Scientist: The target is an ATP-cone domain-containing protein from Anaerococcus, with this sequence: MTKLSTEIKKYLDENKLSLDDIRSDLATLDVDLVGEMLEDKENTYVIKRSGSVEKFSKDKIERSIKNAAGDEKAAMNTSDLAIIVDDVLDTLDSDPRKVYKTSEIKNYIKDSLLKEGYSKVYDSFISYIKED

The starting nanobody, numbered sequentially along its chain, is: EVQLVESGGGLVQAGGSLRLFCAASGFTVSSYLMSWLRQAPGKRREWVALIGQFGLIKYADSVKDRFTISRDNAKNTVSLQMNSLKPEDTAIYFCARGGGSGSNYDESFYDYWGQGTQVTVSS

Predicted complex (target, then binder):
């Protein structure tokens, strides 16, 4: 079996392209490939760090925030959680895609926590996503 | 071809209710952010409500708790239930599909529009 990198280098050579010419495509290659393989699907999907693919779920985002906050002392009530979830959904709807990485969604959560000023939850969430 | 056709507009007395429908063809409504916008005489078109493909539902402050946006995937339609209508709700109501650039409150975010349906609320 030929390495993918060998085929990509062959493509670059044949088309007289540099690695810089495709750097952004490479950064999203796994997302783009999964999206192409999921043709004719109405659902949105998330690629986990393990490589497994699952359907997007608003409820999983909510649970991920609660779990990443870890400590109930982080003082995030139901209304606070809804604000963060809505911010994340708004971000997704602003640049809608068929497939997202969990790392992208975690970054959207992080950005929302910082923007809305939930400093303690932000700190806990940062520690959480570093270990993952 | 992408098309959006609004219906359900009409004349209603203040305090009354209307339900608007947006029939979509050429695409699946559940795969896009869909919005209702309205334009009153002599005013700029303003955003009213949205239903996102990821479950986001938002309303303009002026209609919050009176209007309800919903989606029927089997019929490929978006609806706007309008209750407790006021004379200031009088406008042409447009259905629009997200896909452009900018904020989803801005007209530039929407790439396809219906022709609009007139809602007139008399005192």

Colleague: All structures here are predicted, and the binding outcomes are computed from them rather than measured.

Scientist: What happens in the first round, with S31R+L33T in the binder's CDR1?

Colleague: The pair ranks better and becomes the incumbent, the design that further mutations build on. S31 only grazes the target's E42, whereas the longer arginine rests against it, though close to the like charge of target K98. Threonine at 33 gives up most of leucine's contact with target D93. Elsewhere, binder F54 trades target D93 for the hydrophobic L89, and binder Y105 gains a hydrogen bond to target D90. Any of these shifts could contribute, so neither mutation gets sole credit.

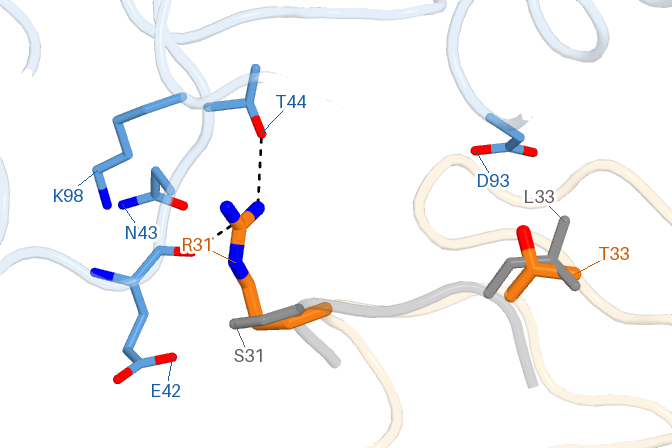
S31R+L33T is shown near target E42, D93 and K98, with old side chains in gray, new ones in orange and target residues in blue. Each close-up shows one of several predicted models, with close polar atoms joined by dashes; the discussion ignores those that don't recur across predictions.

Scientist: How does L56V in CDR2 fare?

Colleague: It ranks far worse and is dropped. The binder's L56 lies against D86, L89 and D90 on a target helix. With valine, the nanobody has no reliably predicted placement. Valine is also hydrophobic, but it is shorter and branches nearer the backbone, so it may fail to reach that surface.

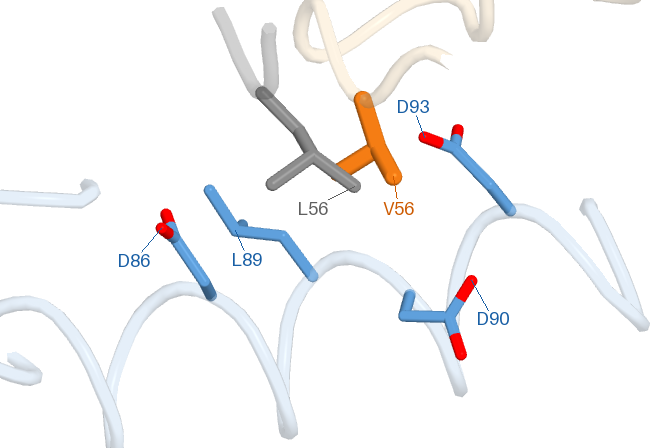
L56V is shown beside target D86, L89, D90 and D93.

Scientist: And N104Q, in CDR3?

Colleague: Predicted binding is improved, and Q104 joins the incumbent. Both amides form a hydrogen bond to target D90. Glutamine's extra methylene may allow a more comfortable geometry, but the contacts alone don't explain the gain.

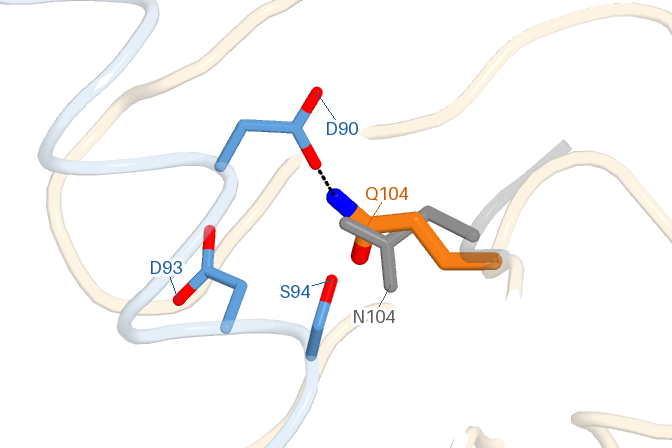
N104Q is shown with target D90, D93 and S94.

Scientist: What about G52R+L56Y, both in CDR2?

Colleague: That combination is predicted to be very harmful, so the incumbent stays. Binder G52 sits just within reach of target D93, and L56 covers the helical patch around target L89. The variant's binding position is too uncertain to assign new contacts. Both replacements add bulk, so crowding is plausible, but this round can't separate their effects.

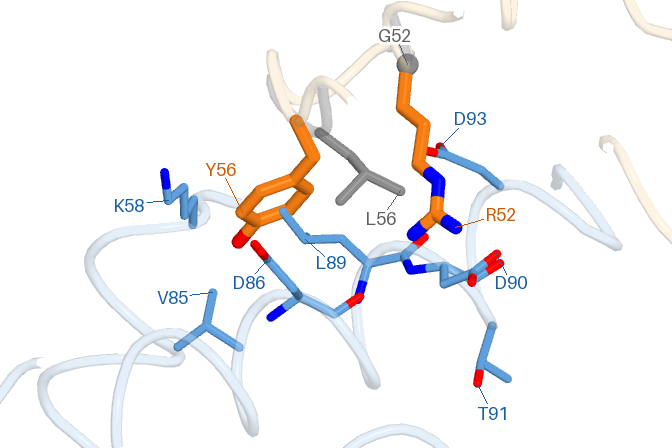
G52R+L56Y is laid onto the earlier design's pose, near target D86, L89, D90 and D93.

Scientist: What comes of L56V+S101T, which spans CDR2 and CDR3?

Colleague: It ranks far lower and isn't kept. In the incumbent, S101 just brushes target S94 while L56 leans on the helix, and the variant yields no trustworthy model of the complex. L56V alone has a similar effect on the earlier incumbent, which makes it the likely cause and leaves the effect of S101T unknown.

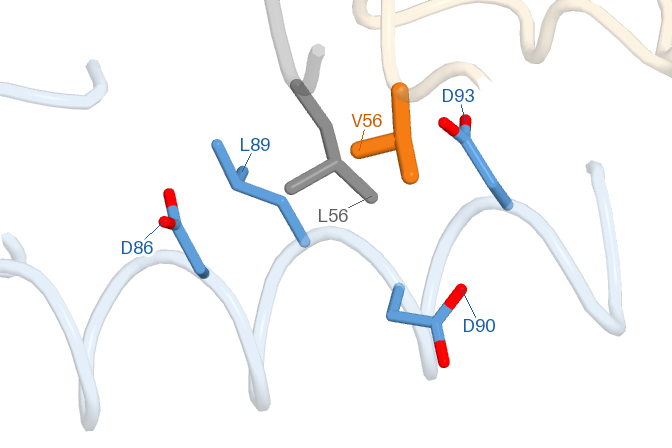
The L56V mutation of this pair is shown with target D86, L89, D90 and D93.

Scientist: How about R31S+Q104R?

Colleague: Predicted binding is sharply reduced, and both are discarded. The incumbent's R31 lies along target E42 and hydrogen-bonds to its backbone, while Q104 bonds to target D90. The variant can't be placed with confidence. Serine may be too short to keep the E42 contact, or arginine may fit poorly at 104 despite a charge that complements D90.

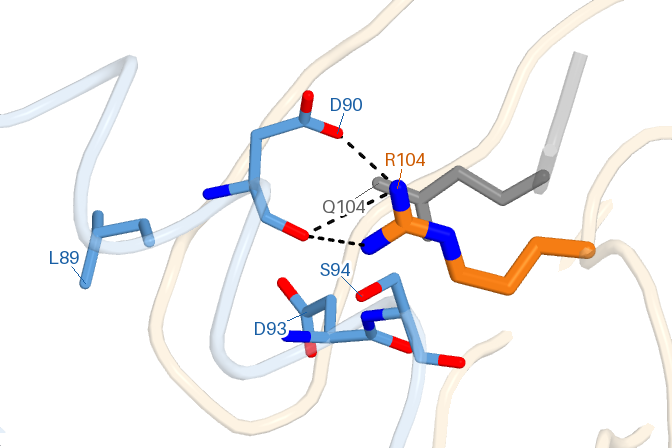
The Q104R mutation is shown near target L89, D90, D93 and S94.

Scientist: What does S101V do in CDR3?

Colleague: It is predicted to be harmless, with no clear gain, so serine stays. Valine settles against D95 in a target loop, in place of serine's faint contact with S94. A nonpolar side chain probably gains little from meeting an aspartate.

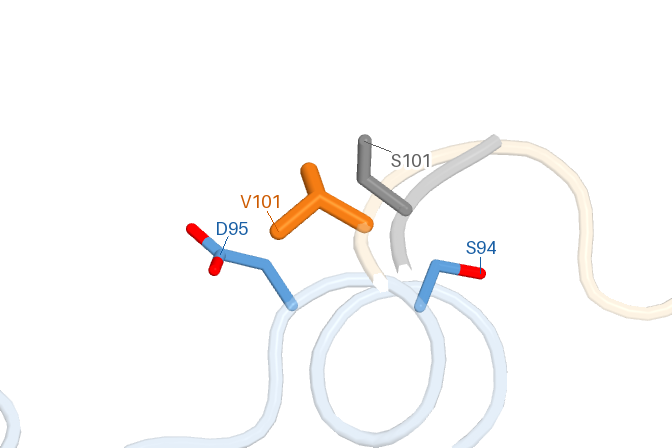
S101V is shown beside target S94 and D95.

Scientist: And G52E in CDR2?

Colleague: This one ranks far worse, and glycine is retained. Binder G52 lies at the edge of target D93, and with glutamate no dependable binding arrangement emerges. The added negative charge could repel D93 and nearby D90. Since the variant containing arginine here also ranks far worse, a simple lack of room would fit both rounds.

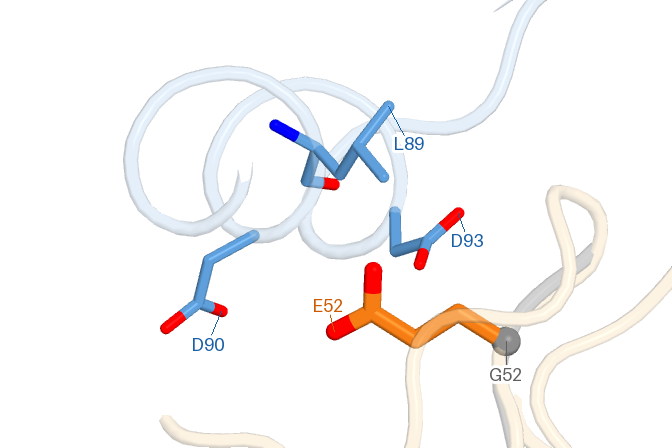
G52E is laid onto the earlier design's pose, beside target L89, D90 and D93.

Scientist: Where does R31D+Q53K, in CDR1 and CDR2, rank?

Colleague: Far lower than the incumbent, so neither carries forward. Aspartate at 31 loses the hydrogen bond to the backbone of target E42 and hardly contacts that residue. Binder Q53 only skims target T44, D93 and P96, whereas lysine hydrogen-bonds to T44 and, through its own backbone, to D93. Putting an acid beside E42 may outweigh those new bonds, although neither mutation is seen alone.

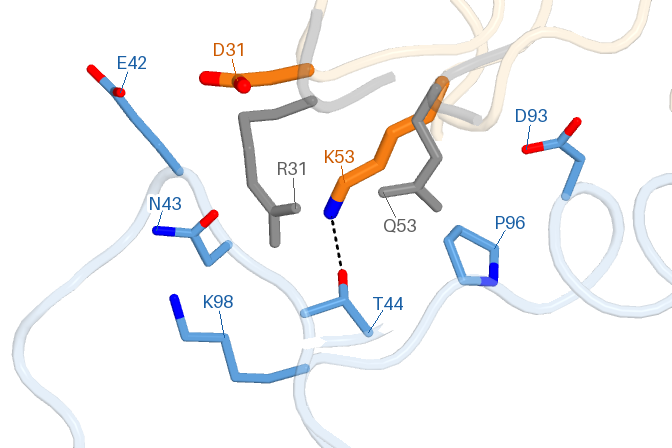
R31D+Q53K is shown with target E42, T44, D93, P96 and K98.

Scientist: What is the result for R31K?

Colleague: Predicted binding is essentially unchanged, and the incumbent keeps arginine. Lysine still rests on target E42 but lacks the hydrogen bond to its backbone. That suggests the bond is dispensable, and that a long, positive side chain is enough here.

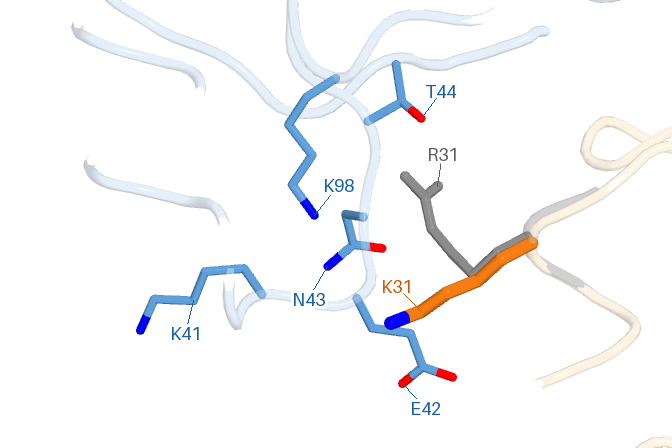
R31K is shown near target K41, E42, N43, T44 and K98.

Scientist: How does Q53R turn out?

Colleague: It is predicted to be helpful and gives a new incumbent. In place of glutamine's glancing contacts, arginine makes a salt bridge with target D93 and lies against P96. It also hydrogen-bonds to target Y100 and to the backbones of L92 and R97. Its guanidinium group carries a positive charge and can donate hydrogen bonds in several directions, which probably suits this spot where an acidic helix runs into a loop.

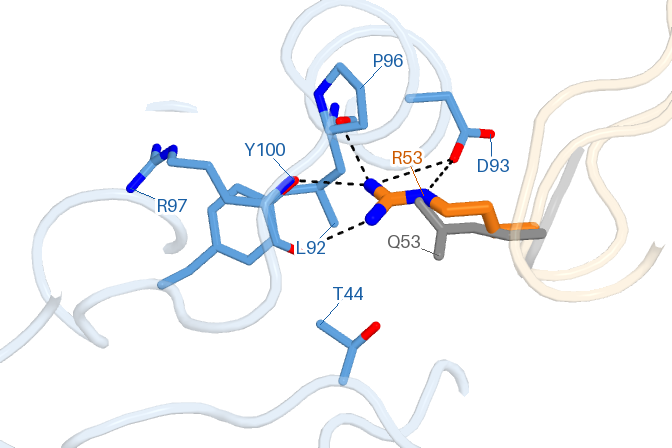
Q53R is shown among target T44, L92, D93, P96, R97 and Y100.

Scientist: What about S101R in CDR3?

Colleague: It ranks about the same and isn't adopted. Serine makes only marginal contact with target S94 and D95, while arginine reaches D95 and forms a salt bridge. The cost of shedding water and fixing a flexible side chain may cancel the attraction. As with valine here, an added contact need not improve the ranking.

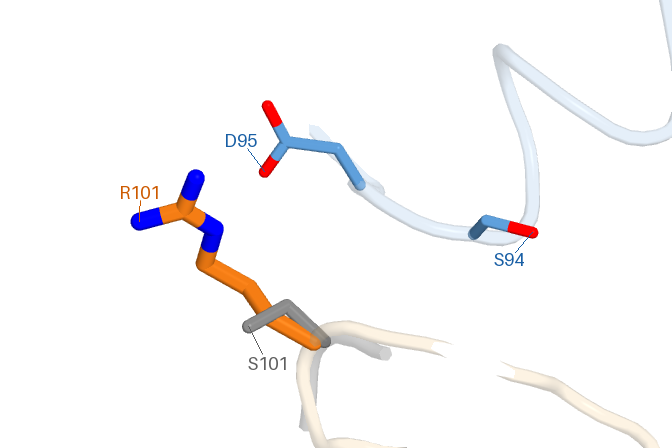
S101R is shown next to target S94 and D95.

Scientist: And R31N+Q104P?

Colleague: Predicted binding is reduced, so the incumbent stands. In the incumbent's current model, R31 is notable only for lying near the positive K98 of the target, and asparagine swaps that for a hydrogen bond to target E42. Proline at 104 contacts target S94 but loses glutamine's bond to D90, and it may also constrain CDR3. That makes proline the likelier cause, though the pair doesn't isolate it.

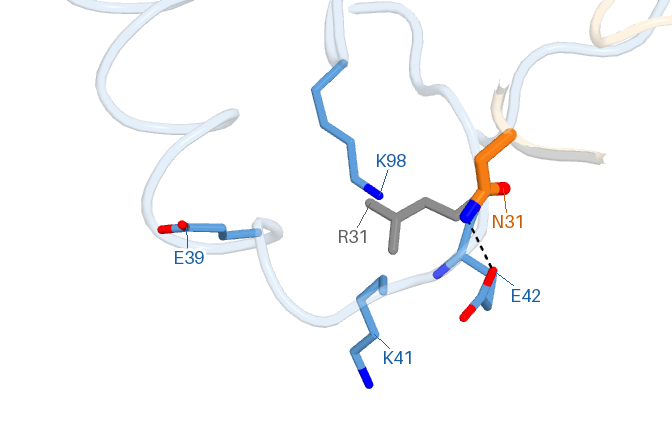
The R31N mutation is shown with target E39, K41, E42 and K98.

Scientist: What happens with F54N in CDR2?

Colleague: It ranks far lower and is set aside. The binder's F54 nestles against the target's T44, F56, L89 and L92, a largely hydrophobic patch. With asparagine, the prediction offers no convincing complex. A small polar amide presumably can't cover that surface as an aromatic ring does.

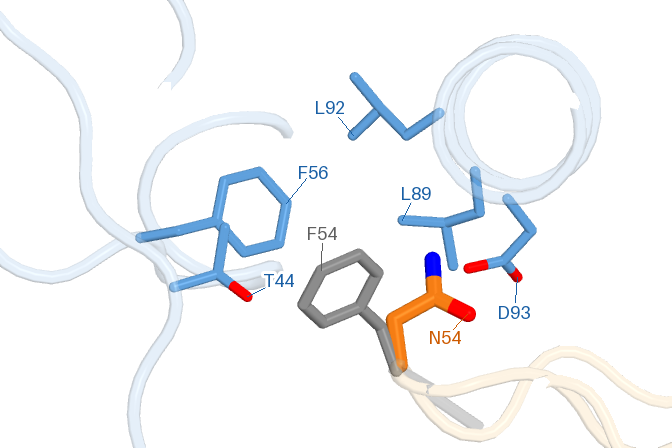
F54N is laid onto the earlier design's pose, among target T44, F56, L89, L92 and D93.

Scientist: And F54R at the same position?

Colleague: Arginine is predicted to be very harmful too, so phenylalanine remains. The ring that meets target T44, F56, L89 and L92 is gone, and the nanobody's placement is again uncertain. Since both a small polar residue and a large charged one fare badly, the patch seems to need nonpolar surface of a suitable shape.

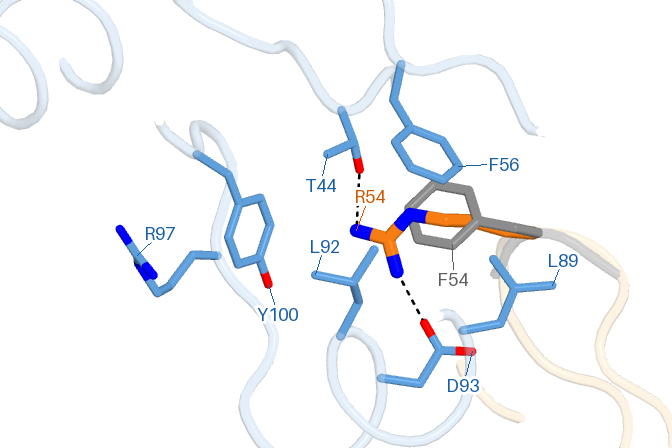
F54R is shown with target T44, F56, L89, L92 and Y100.

Scientist: Which design ranks highest overall?

Colleague: The one carrying S31R+L33T+Q53R+N104Q. It ranks far better than the start, and its interface is predicted with moderate confidence. Its sequence is: EVQLVESGGGLVQAGGSLRLFCAASGFTVSRYTMSWLRQAPGKRREWVALIGRFGLIKYADSVKDRFTISRDNAKNTVSLQMNSLKPEDTAIYFCARGGGSGSQYDESFYDYWGQGTQVTVSS

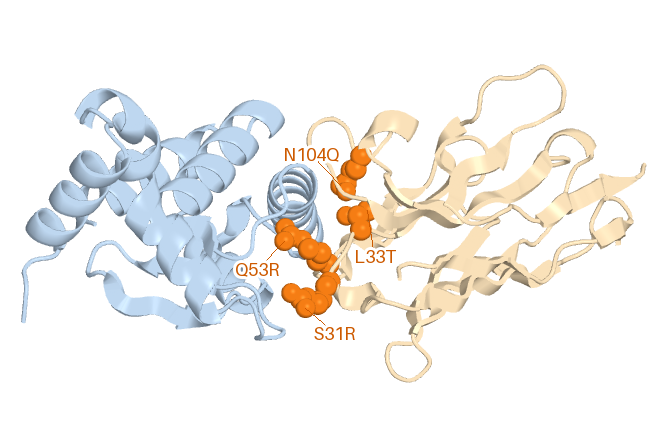
The whole final complex is shown with the target in pale blue, the binder in pale orange and the side chains that differ from the start as orange spheres.

Scientist: So what does this target want from a binder?

Colleague: The predictions favor a hydrophobic center in CDR2 with polar contacts around it. Binder F54 covers the patch formed by target T44, F56, L89 and L92, and binder L56 reaches the helix at D86, L89 and D90. Beside them, arginine at 53 pairs with target D93 and bonds to the nearby backbone. In CDR3, Q104 and Y105 hydrogen-bond to target D90, while the backbone of G102 and the ring of F109 meet target S94. Arginine and lysine serve about equally at binder position 31, and T33 is supported only as part of a pair. Position 101 accepts valine or arginine without clear benefit.

The predictions disfavor polar or charged replacements for F54, shortening L56 to valine, and putting glutamate in place of G52. On evidence from paired mutations only, they also argue against arginine at 52, tyrosine at 56, serine or aspartate at 31, and arginine or proline at 104.